Side-chain edits in a minibinder against a DUF7710 protein

The target was a bacterial DUF7710 domain-containing protein: MIKVNMEEIWVFNGAMARFPSGIFFSLDNAKDWIKENRLTGVLTKYPVNKGVYDWAIENNFFCAIEDKHKTPSFIGGFTCASMEHLHFEDGVED

The starting design was a helical minibinder of 88 residues: DPELRRLFKEFLKDENFEAYIDDVLRQTRKSNMTPREAARKLKMLKKDMKFYVVMFFRGRISSRMIKRVAARAQEYIAREYRKALRER

In silico complex, binder last:
């Protein structure tokens, strides 16, 4: 029996990779995949249907005080440690 | 280690980290956290440092070097955070 939470996704970014390599609805599935393959990187919970920049501002995790914070470059490249995240080394959670 | 120092200086200029650290230190200077709350926050900040270092350097340097830069960044935030607490 598989439960799908459409409001929550987990994205894996390998430490040796420029691109994400997995997107999962289930945290347990993501952890199993990382452990099985002995992966090193970070697994991050992303907001759905909302940009990370907008999510961070709406939740008071970031305040765009300066003009540089409102540029396309900053918005499009934005990330935020307030997104729940788990670190893995050789398949083992830190 | 000149390579580690060079990489850490590059990381300090990352605009995501810069925005993050500026906010953290500003909020800390205005805070009235108890010592226990401050210690718990520092633990969270160290985890955040690892996140930003991994996200900045992934695919560009070895995972071994990422760990070294992250450890250096954790030392940095601990020092700056404690300084900001004293400046309250």
């Amino acid at each position: 029996m598989i439960k799908v939470n459409m409001e929550e996704i987990w994205v894996f970014n390998g430490a040796m990779a420029r691109f994400p390599s997995g997107i999962f609805f289930s945290l347990d599935n993501a952890k199993d995949w990382i452990k099985e393959n002995r992966l090193t990187g970070v697994l991050t919970k992303y907001p759905v249907n909302k940009g990370v920049y907008d999510w961070a501002i709406e939740n008071n995790f970031f305040c765009a005080i300066e003009d540089k914070h409102k540029t396309p470059s900053f918005i499009g490249g934005f990330t935020c440690a307030s997104m729940e995240h788990l670190h893995f080394e050789d398949g083992v959670e830190d | 280690d000149p390579e580690l120092r060079r990489l850490f200086k590059e990381f300090l200029k990352d605009e995501n980290f810069e925005a993050y650290i500026d906010d953290v230190l500003r909020q800390t200077r205005k805070s009235n956290m108890t010592p226990r709350e401050a210690a718990r926050k520092l633990k969270m900040l160290k985890k955040d440092m690892k996140f930003y270092v991994v996200m900045f350097f992934r695919g560009r340097i070895s995972s071994r070097m990422i760990k070294r830069v992250a450890a250096r960044a954790q030392e940095y935030i601990a020092r700056e955070y404690r300084k900001a607490l004293r400046e309250r």

The site spanned strands, loops and helical segments of the target. The binder's second helix lay against target F62, F74 and G77 to T79. Its third helix crossed target V42, C80, A81, H85 and H87, while the following loop and fourth helix reached target N13 to R18 and E89. All structures here were computed rather than measured, so every effect on binding is a prediction. Each trial edited the best binder so far, called the incumbent.

Trial 1 swapped in F51Q and I66V, and the result was predicted to be a far weaker binder. Binder F51 had rested against target C80, A81 and H85, whereas glutamine met only target V42. On the fourth helix, valine traded isoleucine's contact with target A15 for M16. Losing the aromatic ring plausibly hurt, though the two edits were not tested separately.

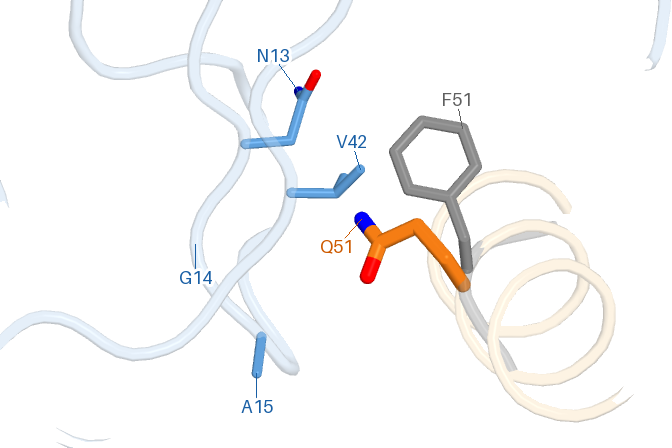
F51Q near target N13, A15 and V42, with the old binder laid onto the new pose, the old side chain gray, the new one orange and target residues blue. In every panel, a dashed line is a polar contact in that particular model; the text counts only contacts that most of the models share.

With N16L and R26F in trial 2, recognition of the target was expected to continue about unaltered. Binder N16 had hydrogen-bonded to the backbone of target G77 and T79. Leucine could not, but it stayed against target F78 and T79 and added F74, perhaps compensating through nonpolar contact. Binder F26 found no lasting partner, and the starting design remained the incumbent.

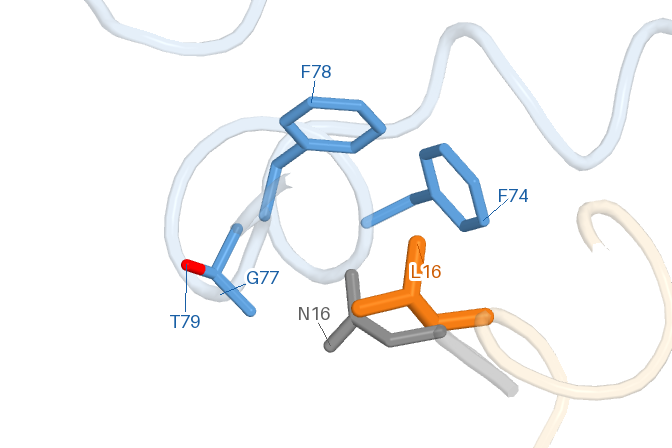
N16L beside target F74, G77, F78 and T79.

For D48V and R58Q in trial 3, the model expected binding to fall sharply. Binder D48 had touched target A81, while R58, in the loop, had lain along target N13 and A15 and hydrogen-bonded to the backbone of R18. The variant could not be placed reliably on the target, so its contacts offered no explanation.

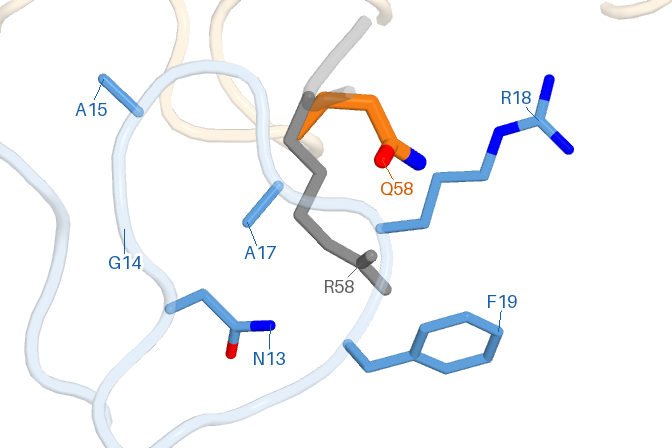
R58Q with target N13, A15, A17 and R18.

When the binder took on Y52M and I66M in trial 4, its predicted engagement was badly impaired. Binder Y52 had leaned on target A81 and hydrogen-bonded to its backbone, but methionine held no consistent contact. Binder M66 met target M16 in place of A15. The pose also shifted, and binder N16 slid from target F78 and T79 toward F74 and G77, suggesting a disturbance well beyond the edited sites.

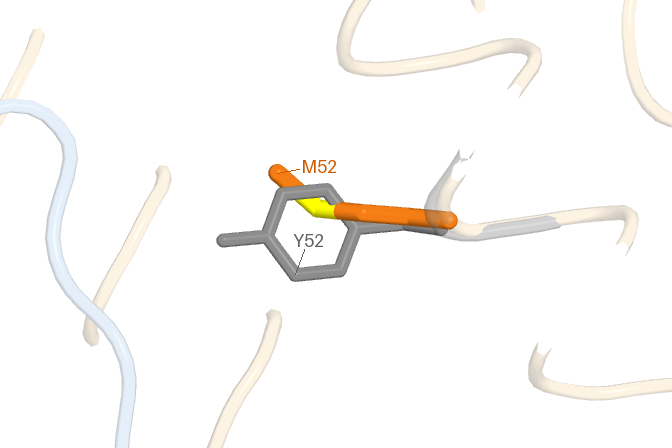
Y52M, with the old binder laid onto the new pose and no target residue close enough to draw.

In trial 5, K50R and F51N decreased the binder's computed affinity. Binder K50 had lain against target H87 and formed a salt bridge with D94, whereas arginine merely grazed target A15 and M16. Binder N51 only brushed target V42 and H87, and the pose moved. A small polar amide was probably a poor substitute for a broad nonpolar ring.

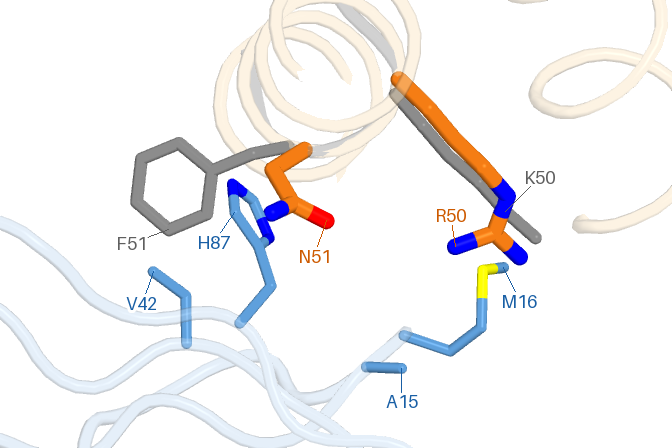
F51N and K50R near target A15, M16, V42 and H87, with the old binder laid onto the new pose.

Swapping in Y52F and K67T for trial 6 left a far weaker binder in the prediction. Phenylalanine touched target T79 and A81 but lacked the hydroxyl for tyrosine's hydrogen bond. On the fourth helix, short, neutral threonine gave up lysine's salt bridge to target E89. Either loss could have contributed.

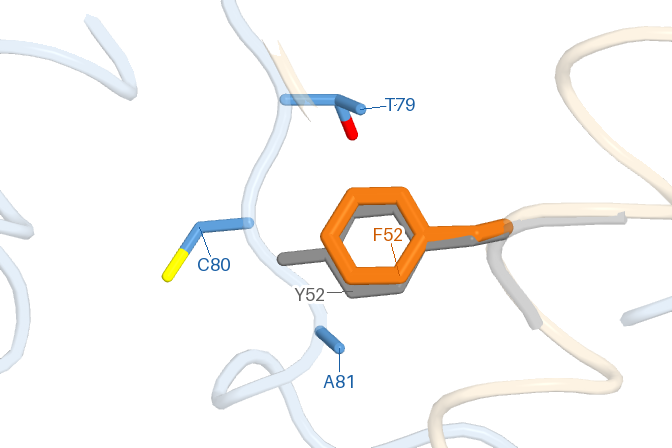
Y52F beside target T79, C80 and A81.

Once K50R and F51Q were made in trial 7, recognition was predicted to deteriorate. The binder adopted a different pose, with R50 holding no stable contact and Q51 again meeting only target V42. Keeping a positive charge at binder position 50 was not enough to retain the salt bridge to target D94.

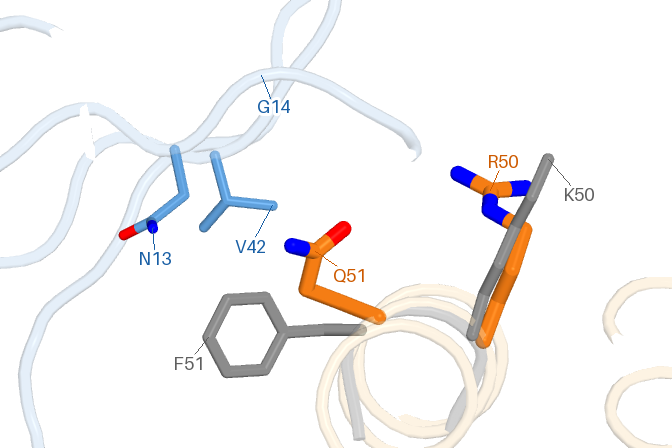
F51Q and K50R near target N13, G14 and V42, with the old binder laid onto the new pose.

For K30R and V54T in trial 8, the model expected binding to hold about level. Binder position 30 had no regular partner with either side chain. Threonine, similar in shape to valine but more polar, loosened the contact with target V42 and skimmed H87, apparently at little cost. Neither edit was kept.

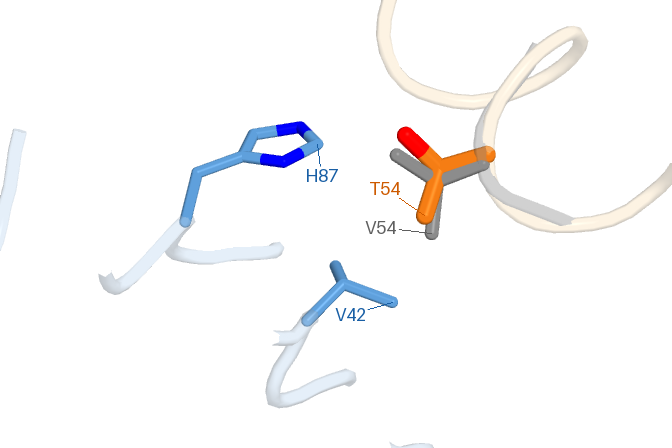
V54T beside target V42 and H87.

When the binder took on F57L and S63L in trial 9, its modelled engagement was impaired. Binder L57 lost phenylalanine's faint touch on target A15. Binder S63 had only skirted target A15, M16 and T40, and leucine settled against M16. The pose shifted and binder N16 left target F78 and T79, so a local gain may have come at a distant price.

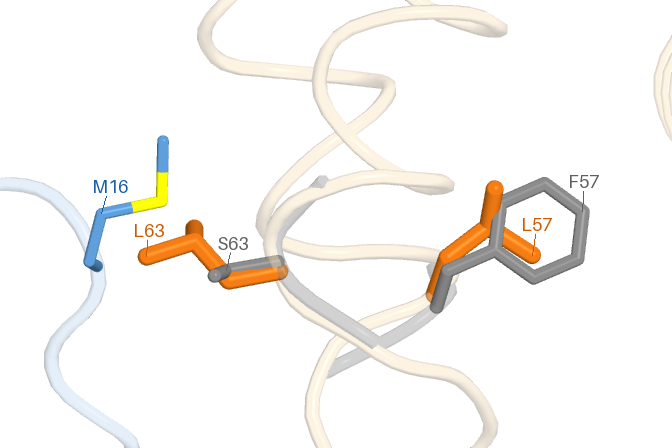
S63L and F57L with target M16, the old binder laid onto the new pose.

In trial 10, V54T and I77M left the computed affinity essentially unchanged. Binder T54 again sat lightly by target V42 and H87, and binder position 77 had no lasting target contact before or after. This supported the idea that threonine could stand in for valine here. The starting design was still the incumbent.

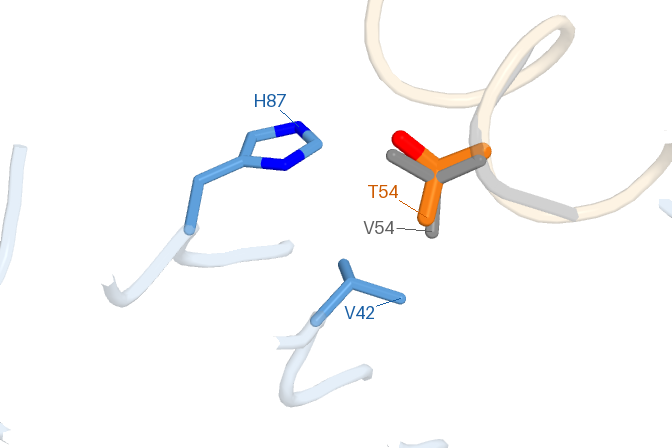
V54T with target V42 and H87.

Trial 11 swapped in D48N and S63N and produced a stronger predicted binder. Binder N48 kept the contact with target A81 while shedding a negative charge, which may have suited that nonpolar neighbour. Binder N63 remained loosely placed, adding a slight touch on target E89, and binder R58 gained a hydrogen bond to target N13. Neither edit could be credited alone, and both passed into the new incumbent.

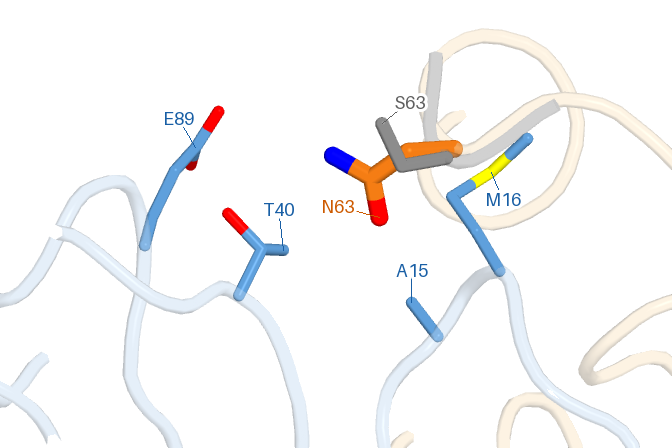
S63N near target A15, M16, T40 and E89.

With K50R and R58G in trial 12, recognition was expected to deteriorate. This time binder R50 preserved lysine's contacts with target H87 and D94. Glycine, having no side chain, lost binder R58's hydrogen bonds to target N13 and the R18 backbone, along with most of its packing. That seemed the likelier cause, despite a new backbone hydrogen bond between binder G59 and target A17.

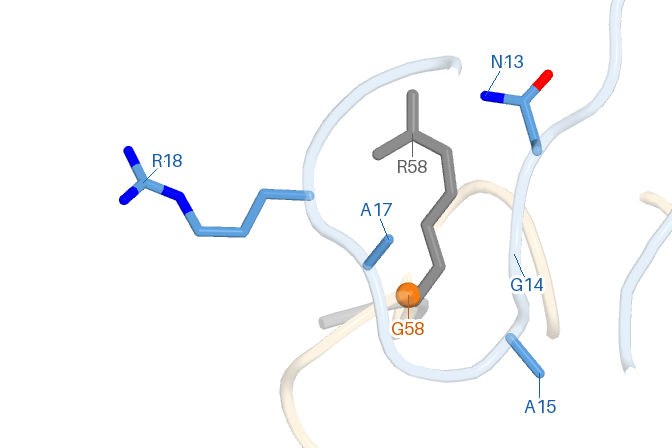
R58G beside target N13, A15, A17 and R18.

When the binder took on K50Y and Y52L in trial 13, its predicted engagement was roughly preserved. Tyrosine stayed against target H87 without the D94 salt bridge, and leucine stayed against target A81 without the hydrogen bond. Neither polar link therefore seemed indispensable, although new contacts, such as binder F51 with target T44, may have compensated. The incumbent stayed.

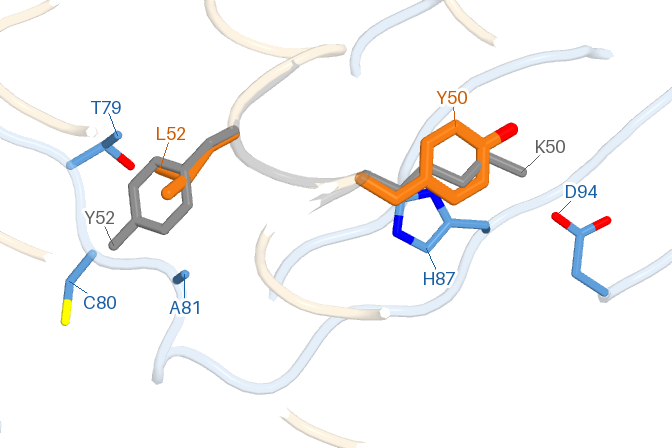
Y52L and K50Y with target C80, A81, H87 and D94.

In trial 14, F51W and N63M increased the binder's computed affinity. Tryptophan kept the incumbent's contacts with target V42, C80, A81 and H85 and extended to T44, T79 and M83. It also hydrogen-bonded to target T44, which its ring NH allows and phenylalanine's ring does not. Binder M63 replaced several glancing contacts with firmer packing against target T40. The larger ring looked like a natural fit, though its effect was not isolated, and both edits were carried forward.

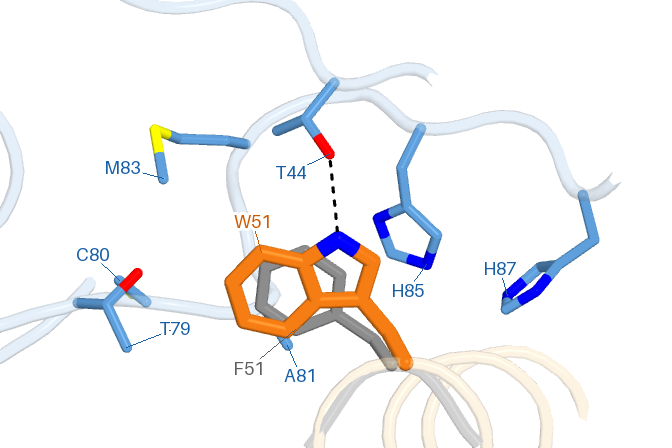
F51W among target T44, T79, C80, A81, M83 and H85.

Swapping in D23H and M63W for trial 15 gave a binder predicted to be stronger. Binder D23 had touched target F62 and hydrogen-bonded to the backbone of C63. Histidine bonded to the backbone of target N60 instead and lay against both F61 and F62, aromatic neighbours that probably suited a ring better than a carboxylate. Binder W63 kept target T40, added A15 and E89, and donated a hydrogen bond to E89. This variant became the incumbent.

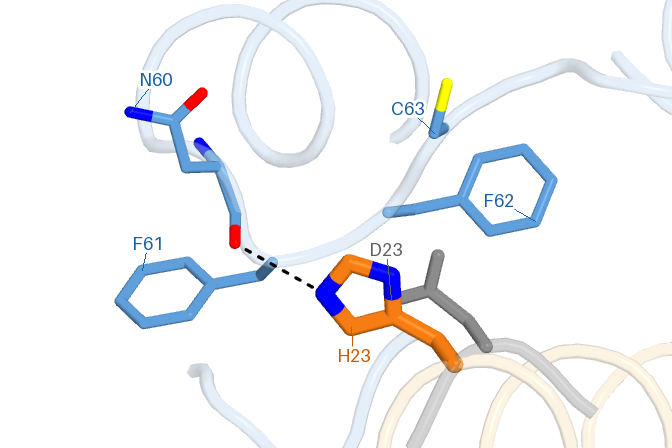
D23H beside target N60, F61, F62 and C63.

Once N16K and W63T were made in trial 16, recognition was predicted to deteriorate severely. Lysine touched target G77 and F78 but lost asparagine's hydrogen bonds, without gaining the target F74 contact that leucine had found. Threonine met only target M16, giving up tryptophan's hold on A15, T40 and E89. Two separate parts of the interface had thinned at once.

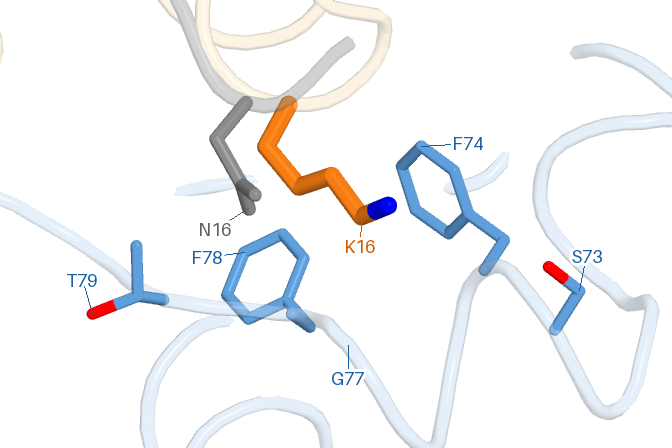
N16K near target F74, G77, F78 and T79.

For M55N and W63M in trial 17, the model expected binding to fall. Binder M55 had rested on target N13, which the shorter asparagine scarcely reached. Methionine at binder position 63 retained target T40 but lost A15 and the hydrogen bond to E89. Reduced coverage at either position could have been responsible.

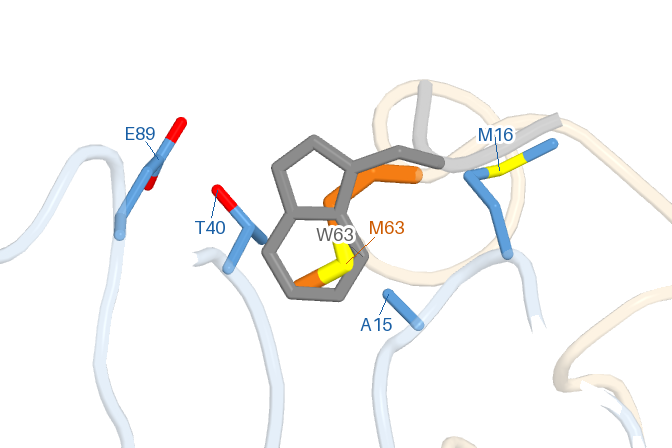
W63M with target A15, M16, T40 and E89.

When the binder took on E15I and K47R in trial 18, its predicted engagement was greatly impaired. Binder E15 had lain against target F74, and binder K47 had both packed and hydrogen-bonded with target H85 and H87. No trustworthy arrangement emerged for the variant, leaving the cause unresolved.

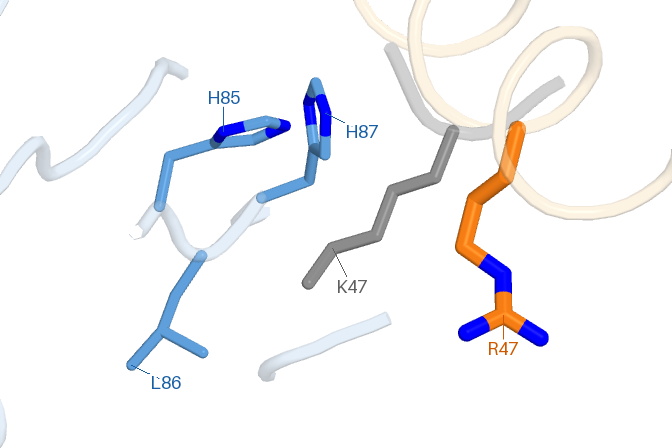
K47R near target H85, L86 and H87, with the variant laid onto the earlier design's pose.

The best design overall came from trial 15. It differed from the start by D23H, D48N, F51W and S63W, and was predicted to bind far better, with a confidently modelled interface.

Its sequence was: DPELRRLFKEFLKDENFEAYIDHVLRQTRKSNMTPREAARKLKMLKKNMKWYVVMFFRGRISWRMIKRVAARAQEYIAREYRKALRER

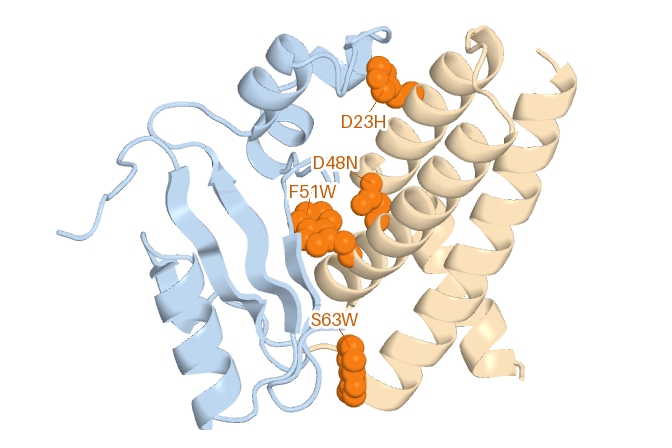
The whole final complex, with the target pale blue, the binder pale orange and the side chains that differ from the start as orange spheres.

Against this target, the predictions favored large aromatic side chains that could also donate a hydrogen bond: tryptophan at binder position 51, spanning target V42, T44 and the stretch from T79 to H85, and tryptophan at 63, covering target A15, T40 and E89. They also favored histidine at binder position 23 beside target F61 and F62, and neutral asparagine at 48 beside target A81. Each preference came from paired edits. Around these, the favored binder kept N16 on the backbone of target G77 and T79, K47 along target H85 and H87, M55 and R58 by target N13, and K67 opposite target E89.

The predictions tolerated leucine at binder position 16, threonine at 54, and tyrosine at 50 together with leucine at 52. They consistently disfavored variants with a polar amide at 51, arginine at 50, or a replacement for R58 or I66, as well as those that shrank W63, although partner edits may have shared the blame.